A patch of leucines and prolines bordered by arginines poses a chemical problem for any binder: nonpolar surface must be covered without stranding the neighbouring charges away from water. Such a site, formed mostly by helices, lay on the target here, a UPF0033 domain-containing protein from Aquificota. The binder was a nanobody. All structures and binding outcomes below were computed by a prediction model, not measured.

Target sequence: MGRVIRLDVRDMEPPQPLVEISRRLGELEEGDRLEVLGSRPFVNLIPRLEELGFKYSIEEVEEGYLLTVER

Starting nanobody: QVQLVESGGGLVQAGGSLRLSCAASGRTSDIFAFGWFRQAPGKEREFVAVVVAAGFITDYAHSVKGRFTISRDNAKNTVYLQMNSLKPEDTAVYYCAVALKWSQSGEFDYWGQGTQVTVSS

Predicted complex (target, then binder):
Amino acid sequence: MGRVIRLDVRDMEPPQPLVEISRRLGELEEGDRLEVLGSRPFVNLIPRLEELGFKYSIEEVEEGYLLTVER
Amino acid sequence: QVQLVESGGGLVQAGGSLRLSCAASGRTSDIFAFGWFRQAPGKEREFVAVVVAAGFITDYAHSVKGRFTISRDNAKNTVYLQMNSLKPEDTAVYYCAVALKWSQSGEFDYWGQGTQVTVSS
């Protein structure tokens, strides 16, 4: 079972969320999962996740948006 | 240990265009992201544009989206900001900044000296 990496970027100012999410994407290995809680639905990131071959889901939750990414 | 030098600023009429450049030197292999920020007199520095992942991922401040384009030449370790449809509100000192691969919380570690952009009405 791989690692689960959790980030909360709701209190970060742009561009800090994008930079930090991008850093963690580069650290994911097979079996790892990245979970990101943010204030916005991550629309700018989706095409890049697809181009990079990541599996992802985005769920609206009470606290905002939860992005889940796997390699 | 990264040095940044901005250029391309100047005086331009509203509606005009400028292209800013930022040349990085030193330990450039450690760079993860380039950002452009700006500071007008009496205001706090604000985010303008960022490019990460060797130019693959970009984002912009809402006020400049659609008018400004950030791009990166990895072979030259240079980042550009193409600024179109300039408004007097864009008048500011523009700073280039870098975040290293190991920077904390998406913060930027090295900053250039700034280049003045003045947009006349």
């Amino acid at each position: 079972m791989g690692r689960v990496i959790r980030l909360d970027v709701r209190d970060m100012e742009p561009p800090q969320p994008l930079v930090e999410i991008s850093r963690r994407l580069g650290e994911l290995e097979e079996g790892d999962r990245l979970e990101v809680l943010g204030s916005r639905p991550f629309v700018n990131l989706i095409p890049r996740l697809e181009e990079l071959g990541f599996k992802y889901s985005i769920e609206e939750v009470e606290e905002g948006y939860l992005l889940t990414v796997e390699r | 240990q990264v040095q940044l030098v901005e250029s391309g600023g100047g005086l331009v009429q509203a509606g005009g265009s400028l292209r800013l450049s930022c040349a990085a030197s030193g330990r450039t292999s450690d760079i993860f992201a380039f950002g452009w920020f700006r500071q007008a007199p009496g205001k706090e520095r604000e985010f303008v544009a960022v490019v990460v992942a060797a130019g693959f991922i970009t984002d912009y401040a809402h006020s400049v989206k659609g008018r400004f384009t950030i791009s990166r030449d990895n072979a030259k370790n240079t980042v550009y900001l193409q600024m179109n449809s300039l408004k007097p509100e864009d008048t500011a000192v523009y700073y280039c900044a870098v975040a290293l691969k190991w920077s904390q919380s998406g913060e930027f570690d090295y900053w250039g000296q700034g280049t003045q952009v003045t947009v006349s009405s």

Residues are numbered sequentially along each chain, not by an antibody scheme. At the start, the nanobody's framework residues Phe37, Phe47 and Val50 gathered around target Pro15, and Phe32 of CDR1 lay against target Val19, Ser22 and Arg23. CDR2 reached target Leu18, Asn44 and Arg48, while CDR3 made backbone hydrogen bonds to target Glu20 and Arg23. Each design was built on, and compared with, the best so far, called the incumbent.

The first design changed framework valine 50, which rested on target Pro15, to isoleucine. It ranked lower, and the starting nanobody remained the incumbent. No reliable binding arrangement emerged, so contacts could not explain the result, though there may have been no room for an extra carbon.

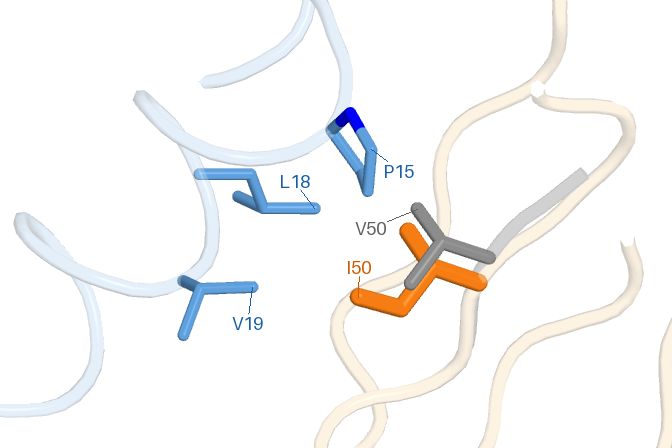
Valine 50 to isoleucine, with the old side chain in gray, the new one in orange, and target Pro15, Leu18 and Val19 in blue. Dashes in these pictures mark polar contacts in a single prediction; some don't hold up in repeat predictions, and the text doesn't count them.

The next design paired isoleucine 57 to phenylalanine in CDR2 with alanine 99 to leucine in CDR3. Ile57 had touched target Leu18 and Arg48, and Ala99 had only grazed target Val19. Computed binding went up, and both mutations were carried forward. Phe57 lay among target Leu18, Leu25, Leu45, Arg48, Leu49 and Leu52, while Leu99 settled against Val19. Binder Thr58 gained a backbone hydrogen bond to target Asn44, although some contacts of binder Phe37, Gly106 and Phe108 were lost. Fuller burial of nonpolar surface was the likely benefit, but the two mutations' shares could not be separated.

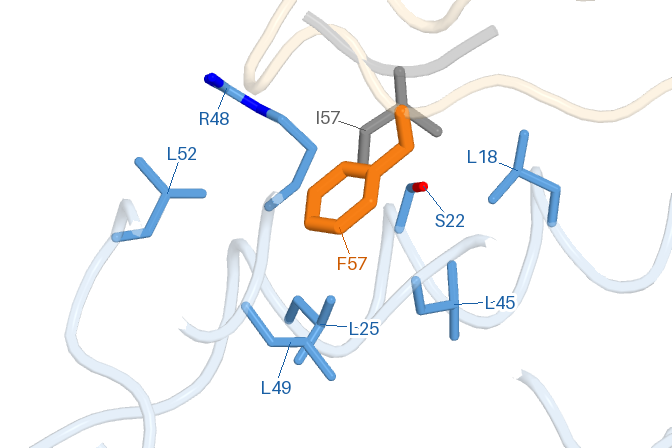
Isoleucine 57 to phenylalanine, with target Leu18, Leu25, Leu45, Arg48, Leu49 and Leu52.

Phenylalanine 57, seated among those leucines, was then changed to aspartate. This was predicted to destabilize the complex severely and was discarded. The nanobody adopted a different pose, with Asp57 against target Asn44. A carboxylate is costly to strip of water, and the leucine pocket presumably offered nothing in return.

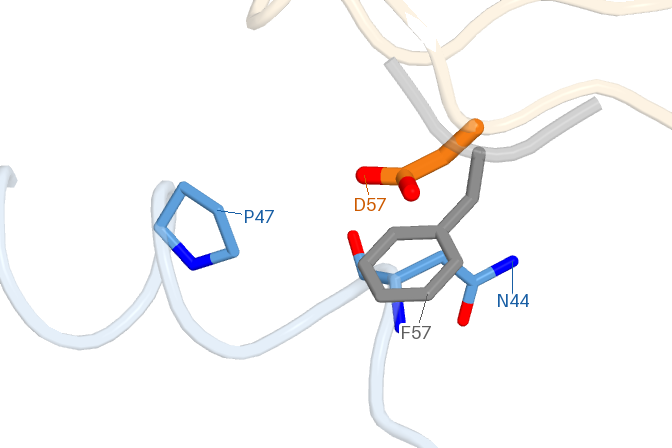
Phenylalanine 57 to aspartate near target Asn44 and Pro47, with the old binder laid onto the new pose.

Valine 52 to serine in CDR2 came together with lysine 101 to aspartate in CDR3. Val52 had leaned on target Leu18 and Ser22, and Lys101 had made a backbone hydrogen bond to target Arg23. The design ranked lower, so the incumbent stayed. In an altered pose, Ser52 just brushed target Asn44, while Asp101 formed a salt bridge with target Arg48, a backbone hydrogen bond to Ser22 and a contact with Leu52. These apparently did not repay the loss of the original arrangement, which either mutation could have upset.

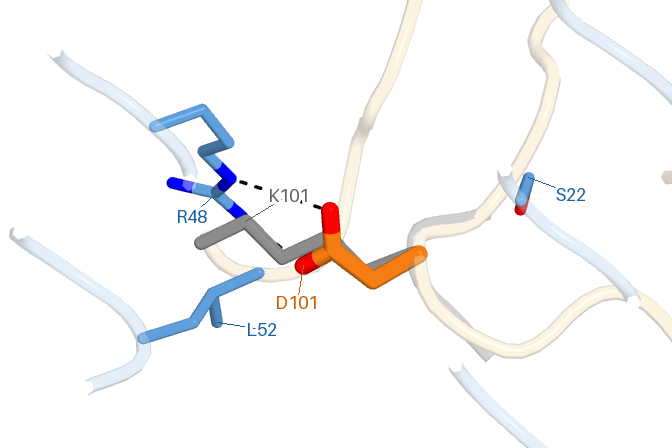
Lysine 101 to aspartate near target Ser22, Arg48 and Leu52, with the old binder superimposed on the new pose.

Another design combined glycine 55 to aspartate in CDR2 with glycine 106 to histidine in CDR3. Gly55 had lightly touched target Arg48 and Leu52, and Gly106 had a backbone hydrogen bond to target Gln16. Computed binding was essentially unchanged, and neither mutation was kept. Asp55 lay against Leu52, and His106 both touched and hydrogen-bonded to Gln16. The new contacts may only have offset the cost of removing water from polar groups.

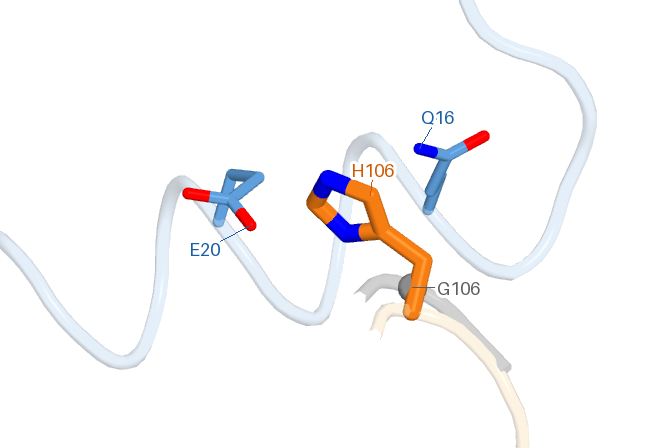
Glycine 106 to histidine, beside target Gln16 and Glu20.

Phenylalanine 57 to proline was tried with lysine 101 to histidine, replacing the occupant of the leucine pocket and a backbone partner of target Arg23. The pair was predicted to be harmful and was dropped. Pro57 still reached target Leu18, Leu45 and Arg48, but not Leu25, Leu49 or Leu52, and His101 scarcely met Arg23. An underfilled pocket and the missing hydrogen bond were both plausible causes.

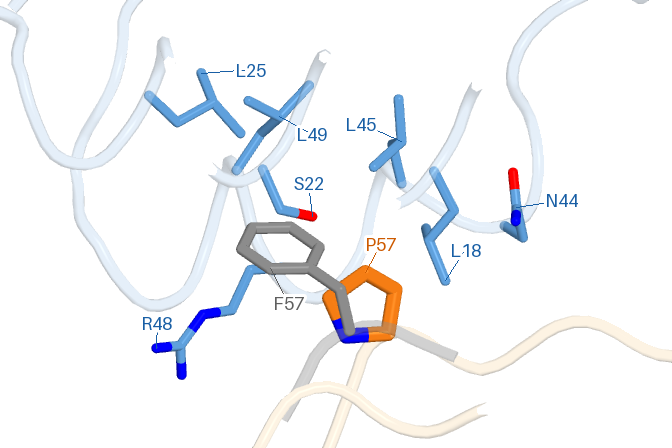
Phenylalanine 57 to proline, with target Leu18, Leu25, Leu45, Arg48 and Leu49.

In CDR3, leucine 100, which had only glancing contact with target Arg23, was changed to tyrosine. The mutation was predicted to be harmless but no improvement, and the incumbent stood. Tyr100 was just as loosely engaged with Arg23, suggesting that this side chain contributed little to the interface.

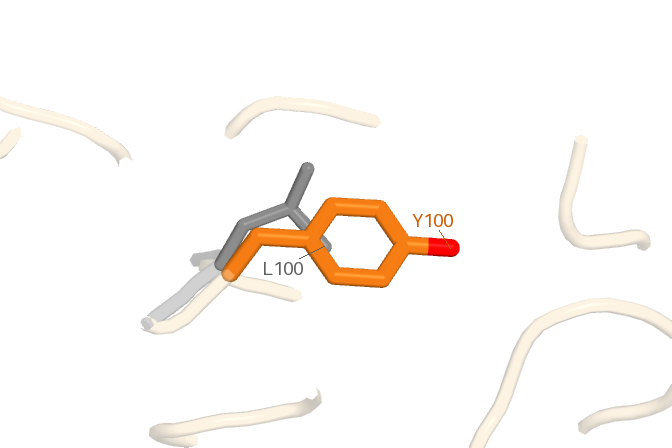
Leucine 100 to tyrosine, with no target residue near enough to be drawn.

Phenylalanine 32 to valine was next combined with glycine 55 to tyrosine. Phe32 had covered target Val19, Ser22 and Arg23, whereas Gly55 had skimmed target Arg48 and Leu52. Computed binding went down, and the design was set aside. Tyr55 lay against target Leu25, Leu52 and Phe54, with a hydrogen bond to Arg71 and a backbone one to Arg48. Val32, however, had no persistent contact, and other interactions disappeared, including those of binder Phe57 with Leu52 and binder Lys101 with Arg23. Losing the CDR1 ring may have outweighed the gains, or the tyrosine may have crowded Phe57.

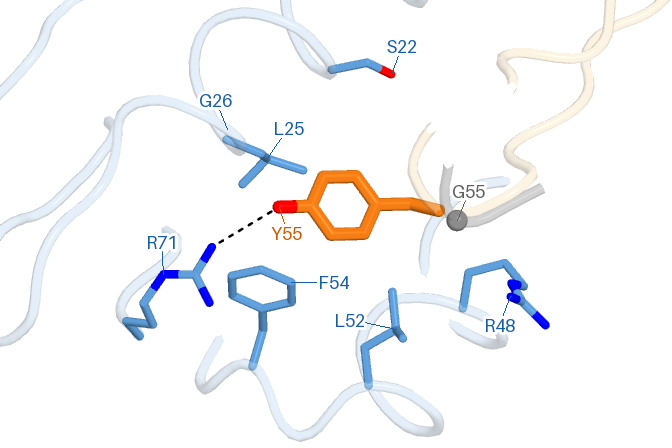
Glycine 55 to tyrosine, with target Leu25, Arg48, Leu52, Phe54 and Arg71.

Phenylalanine 56 of CDR2, which in the incumbent only brushed target Arg48, was changed to tryptophan. This design ranked lower and was not kept. Trp56 made a backbone hydrogen bond to Arg48 and rested on target Leu52, so the contacts did not explain the decline.

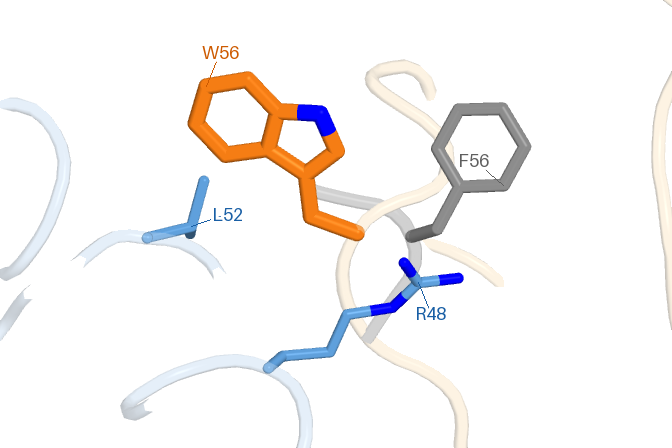
Phenylalanine 56 to tryptophan, beside target Arg48 and Leu52.

The same phenylalanine 56, with its slight hold on Arg48, was then changed to glycine. The mutation was predicted to stabilize the complex, giving a new incumbent. Gly56 touched Arg48 just as faintly. Since glycine ranked above phenylalanine, and phenylalanine above tryptophan, less bulk or more backbone freedom may have let the loop seat its neighbouring Phe57 more comfortably.

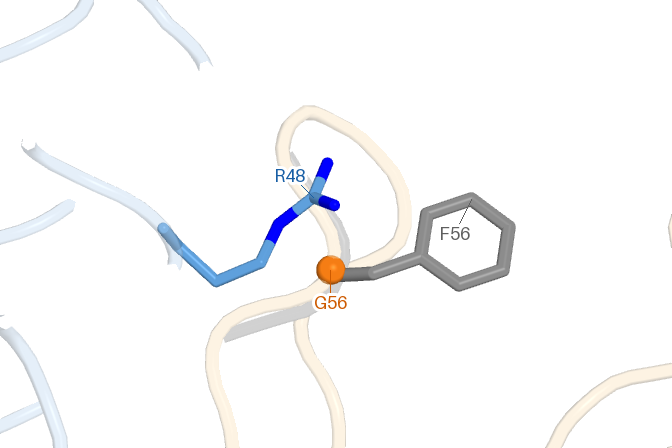
Phenylalanine 56 to glycine, beside target Arg48.

Valine 52, still against target Leu18 and Ser22, was changed to isoleucine. Computed binding went up, and Ile52 was retained. Its partners were the same, so the extra carbon probably improved an existing fit. The identical substitution had ranked lower at position 50, a reminder that a conservative mutation's effect depends on its surroundings.

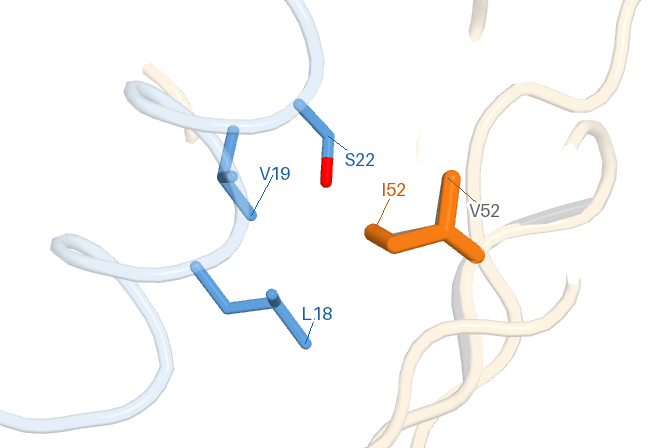
Valine 52 to isoleucine, with target Leu18, Val19 and Ser22.

Glycine 55 to leucine was paired with tryptophan 102 to serine in CDR3. By now Gly55 made a backbone hydrogen bond to target Arg48, while Trp102 had no lasting contact. Together the mutations were predicted to be helpful, and both entered the incumbent. Leu55 kept the backbone bond and added contacts with target Ser22 and Leu52, while Ser102 stayed off the target. A close approach of like charges, binder Lys65 and target Arg40, also vanished. Added nonpolar packing offered the simplest explanation, although neither mutation was tested alone.

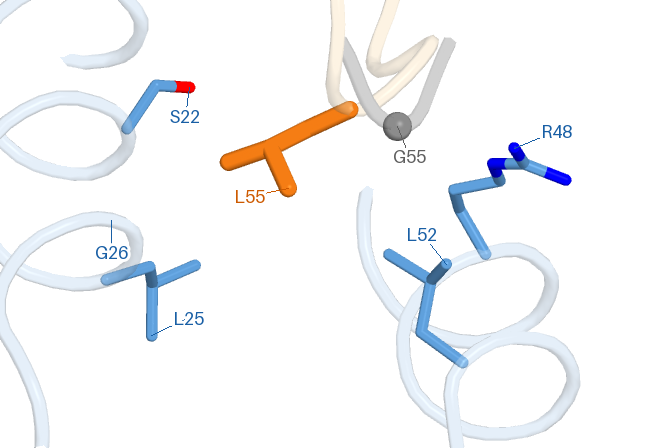
Glycine 55 to leucine, with target Ser22, Leu25, Gly26, Arg48 and Leu52.

Leucine 55 to arginine was then combined with glycine 106 to leucine. Leu55 had held target Ser22, Arg48 and Leu52, and Gly106 now only grazed target Gln16. The design ranked far lower and was rejected. Arg55 preserved the Arg48 bond and Leu52 contact and hydrogen-bonded to the backbone of target Leu25, but it sat close to target Arg71. Leu106 lay against Gln16 and made a backbone hydrogen bond to it. Repulsion between the arginines was a likely cause, though a cost from Leu106 could not be excluded.

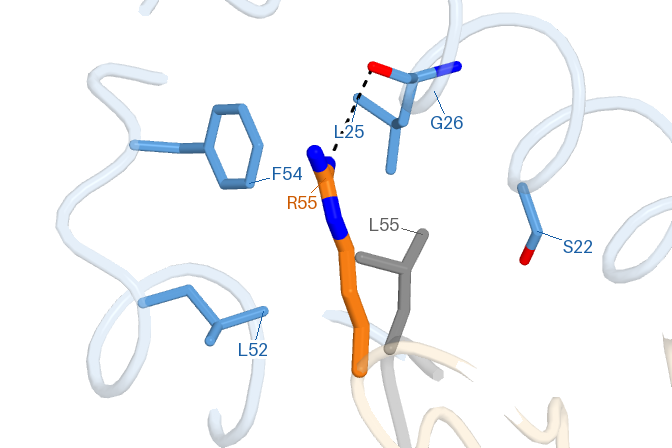
Leucine 55 to arginine, with target Ser22, Leu25, Gly26, Leu52 and Phe54.

In CDR3, leucine 99 to proline accompanied leucine 100 to threonine. Leu99 had rested on target Val19, and Leu100 had hardly reached target Arg23. The pair was predicted to destabilize the complex, so both leucines stayed. Pro99 lost Val19 and merely brushed Arg23. Thr100 made a backbone hydrogen bond to Arg23, binder Ile52 picked up Val19, and binder Ser105 hydrogen-bonded to target Glu20. These gains perhaps fell short of replacing the leucine's packing, or proline may have strained the loop.

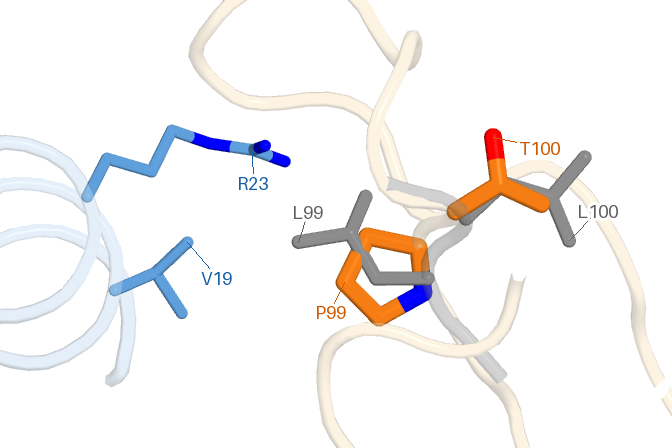
Leucine 99 to proline and leucine 100 to threonine, with target Val19 and Arg23.

Aspartate 59 of CDR2, in light contact with target Pro14, Leu18 and Asn44, was changed to leucine. Computed binding went down, and the aspartate remained. Leu59 pressed against target Pro14, Pro15 and Leu18, contacts that did not account for the result. Possibly a small acidic group better suited the polar edge near target Arg40 and Asn44.

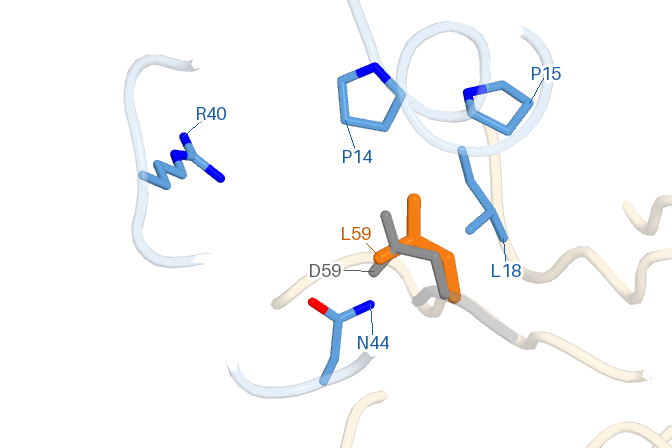
Aspartate 59 to leucine, with target Pro14, Pro15, Leu18, Arg40 and Asn44.

Glycine 106, at the fringe of target Gln16, was changed to valine. The design ranked about level with the incumbent and did not replace it. Val106 lay against Gln16, while binder Lys65 again approached target Arg40. These effects may have cancelled, or both may have been minor.

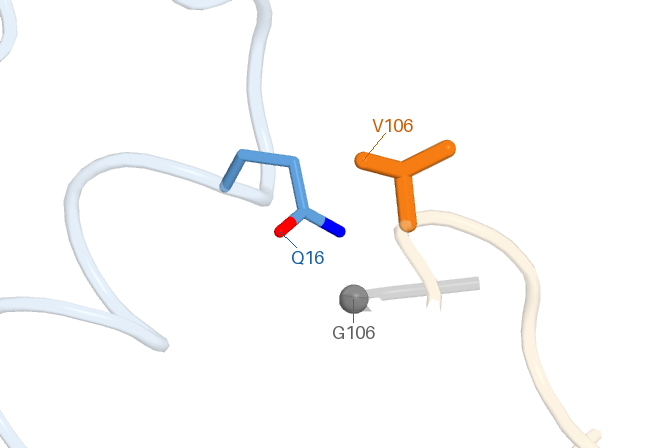
Glycine 106 to valine, beside target Gln16.

The best design overall therefore carried Ile52, Leu55, Gly56, Phe57, Leu99 and Ser102. It ranked far higher than the starting nanobody, and its interface was predicted with confidence.

Final nanobody: QVQLVESGGGLVQAGGSLRLSCAASGRTSDIFAFGWFRQAPGKEREFVAVVIAALGFTDYAHSVKGRFTISRDNAKNTVYLQMNSLKPEDTAVYYCAVLLKSSQSGEFDYWGQGTQVTVSS

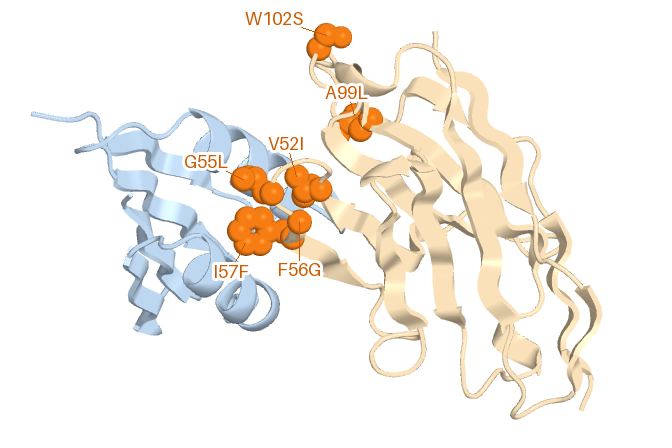
The whole final complex, with the target in pale blue, the binder in pale orange and the side chains that differ from the start as orange spheres.

For this target, the predictions favored a nonpolar CDR2 face: an aromatic ring at binder position 57 in the leucine pocket, isoleucine at 52 over target Leu18 and Ser22, and probably leucine at 55 beside target Leu52, with glycine at 56. Around that centre, binder Phe32 and Leu99 covered target Val19, and binder Phe47, Val50 and Phe108 enclosed target Pro15. The polar border was met by backbone hydrogen bonds, from binder positions 55 and 58 to target Arg48 and Asn44, and from 101 and 103 to target Arg23. Positions 100 and 106 tolerated some substitutions without gain. The predictions disfavored aspartate at 57, added bulk at 50 or 56, and leucine in place of Asp59. With less certainty, because the mutations came in pairs, they also argued against proline at 57 or 99, smaller side chains at 32 or 52, replacing Lys101, and a positive charge at 55 near target Arg71.